The surface that the nanobody covered lay mostly near the N-terminus of its target, an XRE family transcriptional regulator from Bacillota. It comprised two helical stretches, the short loop joining them, and a loop residue from later in the chain, and it mixed charged side chains with nonpolar ones.

Target sequence: MKKSLSEARVEMGYTQDEMSKLLKIGISTYNQYETGARNVPAEIVDEISRILKIEKSEFFLPTKFTISKLKAS

Starting nanobody (VHH): QVQLQESGGGLVQAGGSLRLSCAKSGRSSSIIRMGWFRQAPGKEREFVAAIMIEVDTTNYADSVKGRFTILRDKGMNTAYLQMNSLEPEDTAVYYCAAGRWTPDNTTKKVFWGQGTQVTVSS

Computed backbone of the complex, before any changes:
């Protein structure tokens, strides 16, 4: 089963603040990646995979668009 | 393998200070954080302080915030716990820890030291 980004981060023992510093982005931007309020650039997905030592295929990013699309269909 | 060696414990009067040291030997990719836990007689081991190795982010238990400071020496693989304004309630065996755990101190992979006694008398 795929893990959310939040679940993968917690499993590896990082805080959101630590992730934001490792990724060299703002803490609010990182939080928005985890909640799905902001799309994650492909370069950031690559860095997340490297930091968390997890294949991109093994985690998912929540999106508000995905939830809205399911409701509309 | 990874080994942790604590030092700096001892007997001190209330209001006094101590500095604990923990030297890490060996390497493991599972180590992202170093920290300190303590265990008083008849109680469960409790979190004290932690520092993340790569970015130096720190966490403290509420009971020690403002009195204890965790530091590390990047060139020596050593973590320090500066303990100020010590109280009798701080009396415990202090354990160095290295590994992975979340900020709520749920741990997955942790290497432990042997412990060093801190005794605070009134």
């Amino acid at each position: 089963m795929k893990k959310s980004l939040s679940e993968a981060r917690v499993e590896m023992g990082y805080t959101q603040d630590e992730m934001s510093k490792l990724l060299k982005i703002g803490i609010s931007t990182y939080n928005q990646y985890e909640t799905g309020a902001r799309n994650v650039p492909a370069e950031i997905v690559d860095e997340i995979s490297r930091i968390l030592k997890i294949e991109k295929s093994e985690f998912f990013l929540p999106t508000k668009f995905t939830i809205s699309k399911l409701k509309a269909s | 393998q990874v080994q942790l060696q604590e030092s700096g414990g001892g007997l001190v009067q209330a209001g006094g200070s101590l500095r604990l040291s923990c030297a890490k030997s060996g390497r493991s990719s599972s180590i992202i954080r170093m920290g300190w836990f303590r265990q008083a007689p008849g109680k469960e081991r409790e979190f004290v302080a932690a520092i993340m190795i790569e970015v130096d982010t720190t966490n403290y238990a509420d009971s020690v915030k403002g009195r204890f400071t965790i530091l590390r020496d990047k060139g020596m693989n050593t973590a320090y716990l500066q303990m100020n304004s010590l109280e009798p309630e701080d009396t415990a065996v202090y354990y160095c820890a290295a590994g992975r755990w979340t900020p709520d101190n749920t741990t997955k992979k942790v290497f432990w030291g042997q412990g060093t006694q801190v005794t605070v008398s009134s």

No binding experiment was done, and all structures and outcomes here are model predictions. Residues are numbered sequentially along each chain, without an antibody numbering scheme. Each mutant was made from the current lead, initially the starting nanobody, and replaced it only if it fared better.

## Mutant 1: S29K/I32R

Of the two, the starting nanobody and the S29K/I32R variant, the former was the better predicted binder. Both mutations added long, positively charged side chains to CDR1, replacing a small hydroxyl and a branched hydrocarbon. Neither design had a reliable placement on the target, so contacts could not explain the difference.

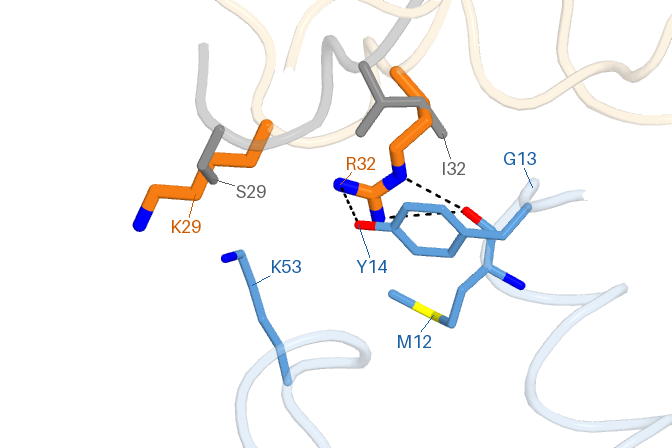
I32R and S29K near target M12, G13, Y14 and K53, with old side chains in gray, new ones in orange and target residues in blue. Only one of the repeated predictions is pictured each time, with dashes for its possible hydrogen bonds; the text goes by what most predictions agree on, which may be fewer bonds.

## Mutant 2: S29E/V55L

The predicted interaction with the target benefited from S29E/V55L, and this mutant became the current lead. A defined binding mode emerged, in which L55 of CDR2 lay against target E18, K21 and L22, while E29 of CDR1 grazed target K53. Leucine reaches farther than valine, which may have let it meet L22 and the hydrocarbon stems of the two charged residues. Glutamate plausibly suited the nearby lysine, but the two contributions could not be separated.

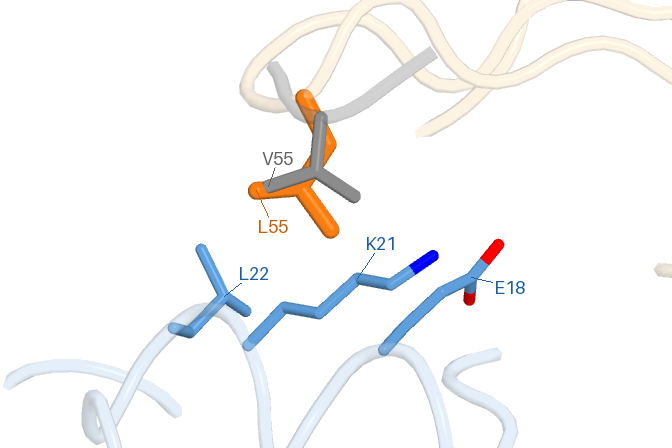
V55L beside target E18, K21 and L22.

## Mutant 3: M52W/E54Y/R100K/W101T

M52W/E54Y/R100K/W101T was a heavy loser for predicted binding. In the lead's CDR2, M52 had rested on target Y14, E18 and L22, and E54 on L22. In CDR3, R100 had lain against target M12, and W101 had brushed G13. The mutant had no dependable binding mode. Two new aromatic rings may have crowded the helix, although the smaller CDR3 side chains could equally have been responsible.

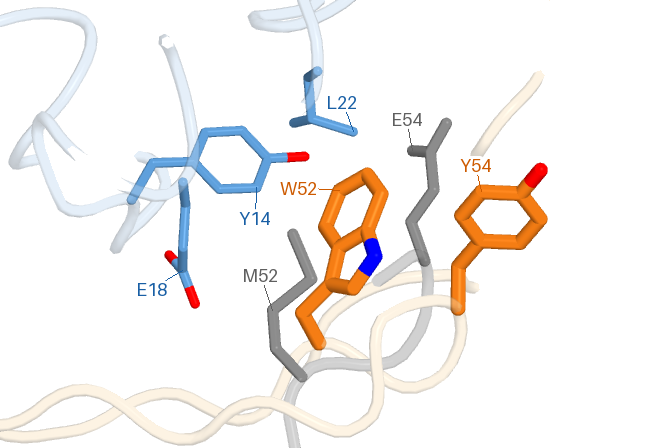
M52W and E54Y with target Y14, E18 and L22.

## Mutant 4: L55W

L55W in the binder was expected to lower affinity for the target. Leucine had fitted against target E18, K21 and L22, whereas the tryptophan variant could not be placed with confidence. Because both residues are hydrophobic, this single mutation suggested that shape mattered here, with a broad, rigid indole fitting the helix less well than leucine.

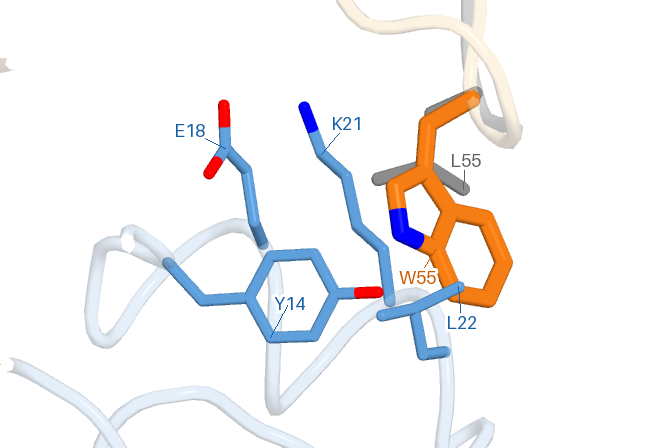
L55W, overlaid on the earlier design's pose, with target Y14, E18, K21 and L22.

## Mutant 5: M52P

Between the current lead and the M52P variant, the model favored the variant as a binder, and it became the new lead. Methionine had covered target Y14, E18 and L22, yet proline only skimmed E18, and binder E54 loosened its hold on L22. In exchange, binder T57 settled against target K21, and binder R100 formed a hydrogen bond to the backbone of target E11. Proline restricts the main chain, so it may have shaped CDR2 in a way that seated other residues better.

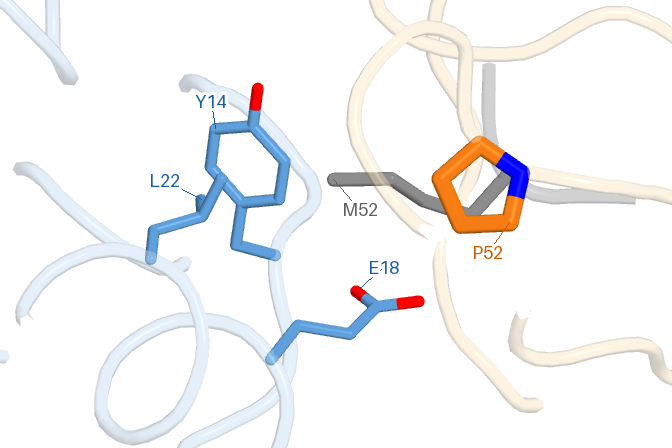
M52P with target Y14, E18 and L22.

## Mutant 6: T57W/R100M

The modelled interaction suffered badly with T57W/R100M. The mutations replaced both residues that had just gained contacts, T57 at target K21 and R100 at target E11 and M12, and no convincing complex remained. Methionine preserves a long nonpolar chain but cannot donate arginine's side-chain hydrogen bonds, while tryptophan needs much more room than threonine. Either could have caused the decline.

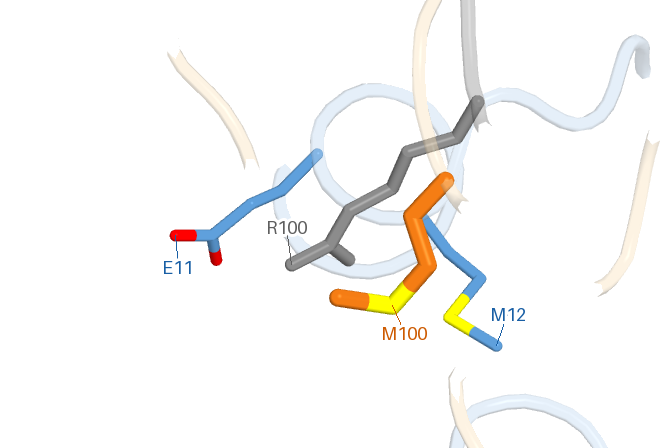
R100M next to target E11 and M12.

## Mutant 7: P52S/P103Y

For predicted binding, P52S/P103Y counted as a large loss. Binder P52 had lightly touched target E18, and P103 of CDR3 had rested on target T15. With serine and tyrosine in their places, the binding mode became uncertain. Removing two prolines may have loosened both loops, or the tyrosine ring may have been too large for its surroundings.

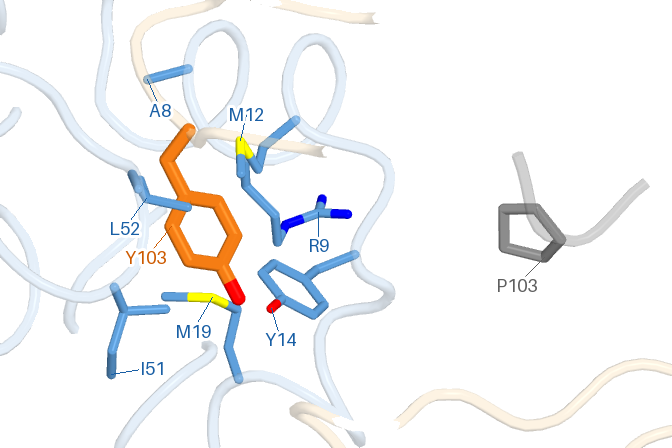
P103Y, superimposed on the earlier design's pose, with target A8, R9, M12, Y14, M19, I51 and L52.

## Mutant 8: R33K

R33K was expected to reduce affinity sharply. R33 of CDR1 had bridged two parts of the site, hydrogen bonding to the backbone of target G13 and forming a salt bridge with target E18. The lysine variant kept the charge but had no trustworthy placement. Arginine's guanidinium spreads its donors over a wider area than lysine's single amino group, which may have made both partners easier to reach in this particular lead.

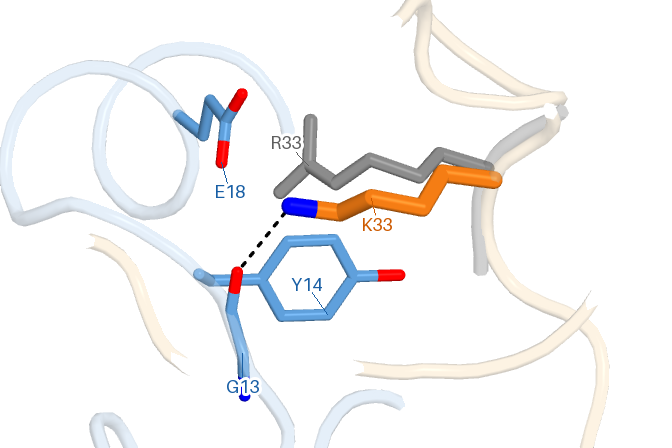
R33K with target G13, Y14 and E18.

## Mutant 9: R100E

Of the current lead and the R100E variant, the lead was by far the better predicted binder. Arginine had lain along target M12 and donated a hydrogen bond to the E11 backbone, whereas glutamate left the complex ill defined. A carboxylate cannot donate that bond, and it would bring negative charge near the acidic side chain of E11. The shorter side chain probably also offered less to M12.

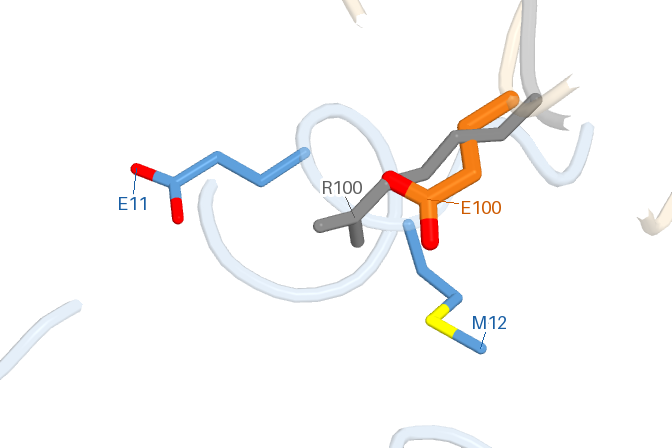
R100E beside target E11 and M12.

## Mutant 10: R33K/R100K

The computed interaction deteriorated greatly with R33K/R100K. Binder R33 had engaged target G13 and E18, and R100 had engaged E11 and M12, but the double mutant found no clear seat. Net charge was unchanged, so charge alone did not appear to hold this lead in place. Since R33K had been very damaging by itself, little could be learned about R100K.

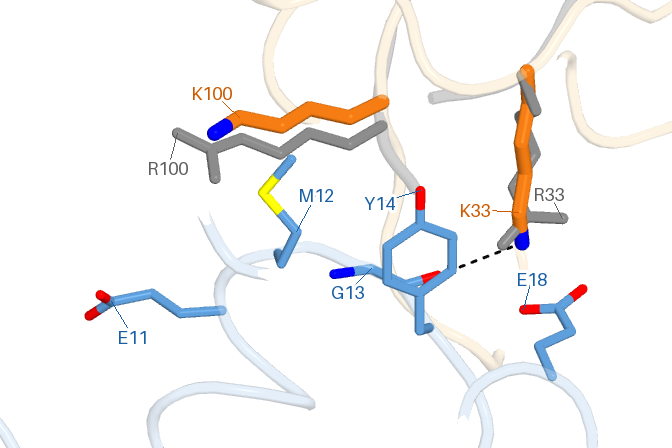
R33K and R100K with target E11, M12, G13, Y14 and E18.

## Mutant 11: E29G/I32V/L55P/R100K

E29G/I32V/L55P/R100K was a major setback for predicted binding. In the lead, E29 had grazed target M12 and K53, I32 had covered M12, G13 and Y14, L55 had met E18, K21 and L22, and R100 had held E11 and M12. The mutant could not be reliably positioned. All four replacements were smaller, so contact may have thinned across all three CDRs, with no single cause identifiable.

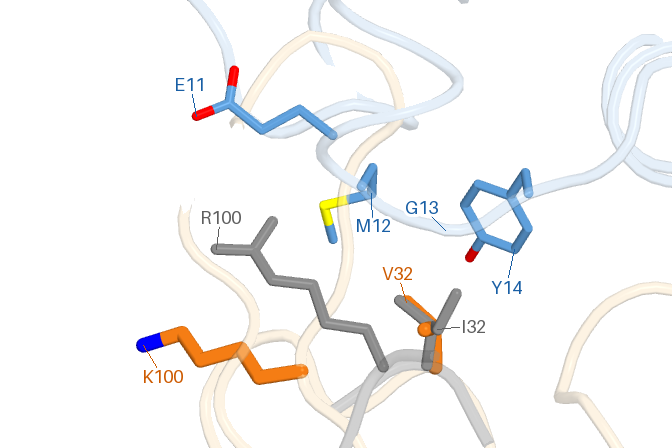
I32V and R100K, laid over the earlier design's pose, with target E11, M12, G13 and Y14.

## Mutant 12: I32L

I32L was expected to weaken binding considerably. Isoleucine had fitted over target M12, G13 and Y14, yet its isomer gave no well-defined complex. The two have the same size and similar hydrophobicity, but leucine branches one carbon farther from the backbone. Glycine leaves the target's main chain open to close approach, and the fit there probably depended on isoleucine's particular shape.

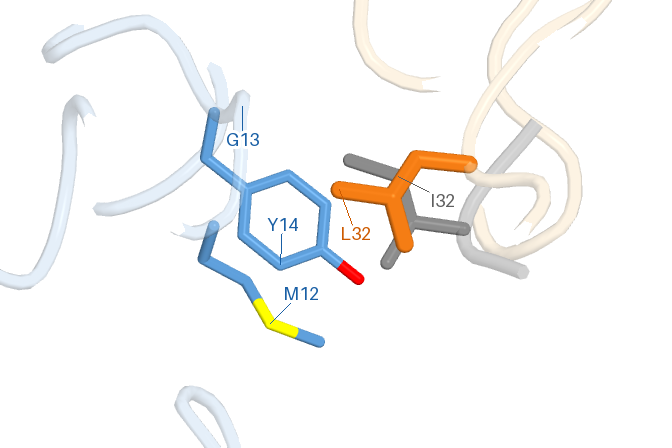
I32L against target M12, G13 and Y14.

## Mutant 13: R33K/E54Q/W101F/N105H

Set against the current lead, R33K/E54Q/W101F/N105H was much the better predicted binder, and all four mutations were carried forward. K33 reproduced arginine's hydrogen bond to the target G13 backbone and its salt bridge with E18. Q54 and F101, like their predecessors, only brushed target L22 and G13, respectively. In CDR3, N105 had made no persistent contact, whereas H105 rested on target V10, a nonpolar partner suited to the face of its ring.

Elsewhere, binder P52 closed onto target E18, and T102 gained contact with G13 and Y14. Binder R100 lost its hydrogen bond to E11, and P103 eased away from T15. The histidine was a plausible contributor, but it was never added alone. That R33K, so damaging before, was accommodated here suggested that its effect depended on the accompanying mutations.

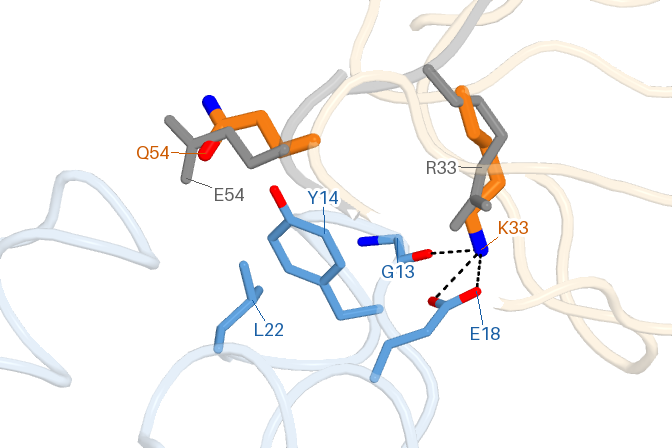
R33K and E54Q with target G13, Y14, E18 and L22.

## Mutant 14: E29S/K33R/L55V/H105N

The predicted interaction was severely impaired by E29S/K33R/L55V/H105N, which restored four starting residues. In the lead, E29 now formed a salt bridge with target K53, K33 linked G13 and E18, L55 covered E18, K21 and L22, and H105 met V10. The mutant's placement was unresolved. Arginine had served at position 33 before, so the lost negative charge and reduced packing were likelier causes, though none was isolated.

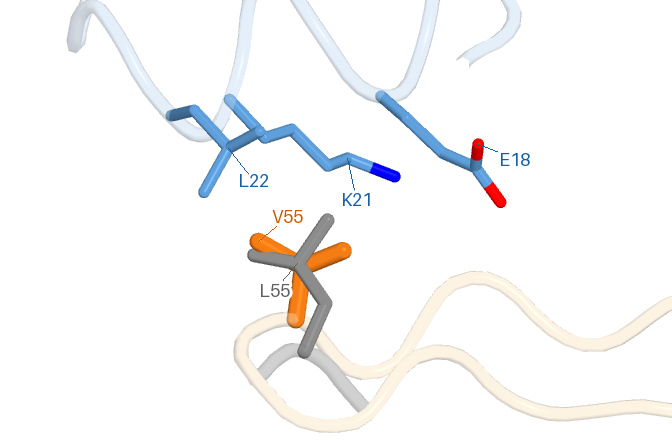
L55V near target E18, K21 and L22.

## Mutant 15: T57S/N59F/R100K/T102A

T57S/N59F/R100K/T102A came out a distant loser for predicted binding, although it kept a defined binding mode. S57 still met target K21, and K100 still met M12. In CDR2, N59 had only grazed target T15, whereas F59 spread over D17, E18 and K21. In CDR3, T102 had covered target G13, Y14 and T15, but A102 merely skimmed G13 and T15, and binder T107 lost target E11. The added aromatic contact, on a highly charged patch, may have been poor compensation for a looser CDR3.

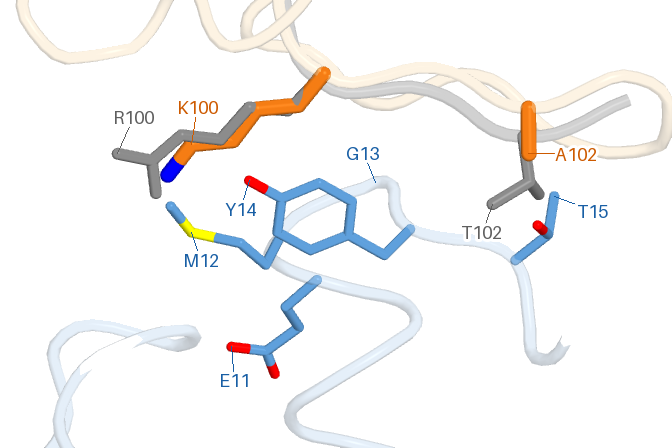
R100K and T102A with target E11, M12, G13, Y14 and T15.

## Mutant 16: P52H/L55Y

P52H/L55Y was expected to lower affinity substantially. P52 and L55 had both rested on target E18, with the leucine extending to K21 and L22. With two aromatic rings there, no credible complex was obtained. As with the earlier tryptophans at these positions, excess bulk was a reasonable explanation, possibly compounded by the loss of proline's constraint.

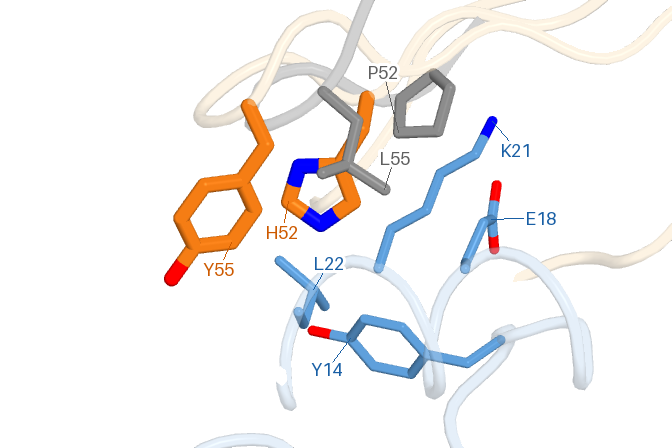
L55Y and P52H with target Y14, E18, K21 and L22.

## Mutant 17: L55G/T57D/R100I/P103Q

Of the current lead and the L55G/T57D/R100I/P103Q variant, the model strongly preferred the lead as a binder. Glycine removed the side chain that had covered target E18, K21 and L22, and aspartate replaced the threonine against K21. Isoleucine shortened the residue on M12, while glutamine displaced a proline that had brushed T15. No stable placement was found, and any salt bridge that D57 might have offered K21 did not rescue the combination.

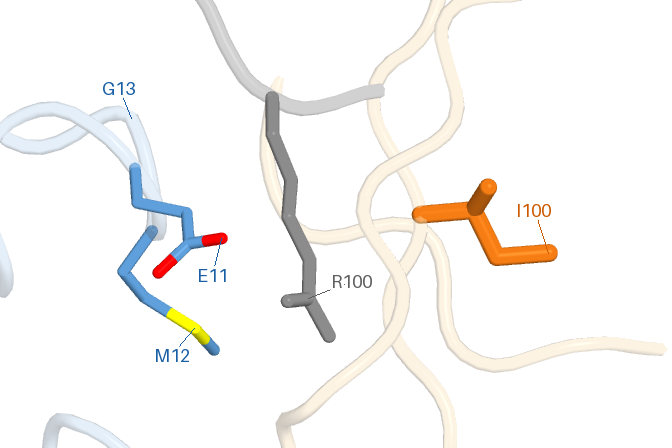
R100I, placed on the earlier design's pose, with target E11, M12 and G13.

## What the predictions favored

The best design overall was mutant 13, which carried S29E/R33K/M52P/E54Q/V55L/W101F/N105H. It was predicted to bind far better than the starting nanobody, with moderate confidence in its modelled interface.

Final nanobody: QVQLQESGGGLVQAGGSLRLSCAKSGRSESIIKMGWFRQAPGKEREFVAAIPIQLDTTNYADSVKGRFTILRDKGMNTAYLQMNSLEPEDTAVYYCAAGRFTPDHTTKKVFWGQGTQVTVSS

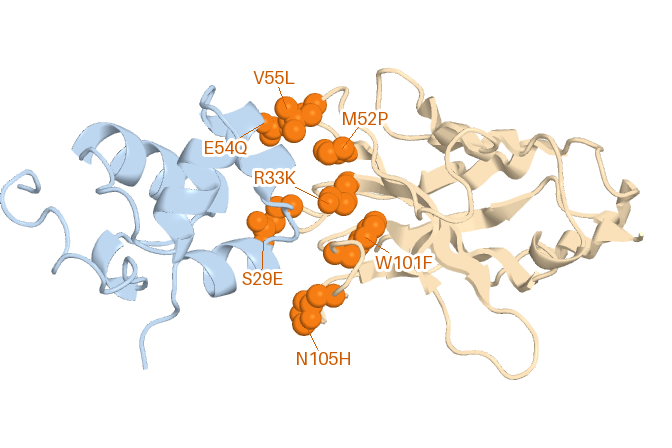
The whole final complex, with the target in pale blue, the binder in pale orange and side chains differing from the start as orange spheres.

At the target's central loop, the predictions favored a close fit, with binder I32 on G13 and Y14, and T102 on G13, Y14 and T15. A positive hydrogen-bond donor at binder position 33 linked the G13 backbone to E18, the choice of arginine or lysine depending on the rest of the design. At the edge, an acidic residue at position 29 paired with target K53.

On the helix bearing target E18, K21 and L22, the model preferred side chains of modest size: proline at binder position 52, leucine at 55 and threonine at 57. On the other helix, binder R100 lay against M12, H105 against V10 and T107 against E11. Every mutant that replaced R100 fared much worse, although only glutamate was tested alone.

The predictions argued against aromatic bulk at binder positions 52, 55 and 57, against shrinking L55 or T102, and against negative charge at 100, with only L55W and R100E among these established by single mutations. They also discouraged treating similar side chains as interchangeable, since even moving one methyl group at position 32 carried a large predicted cost.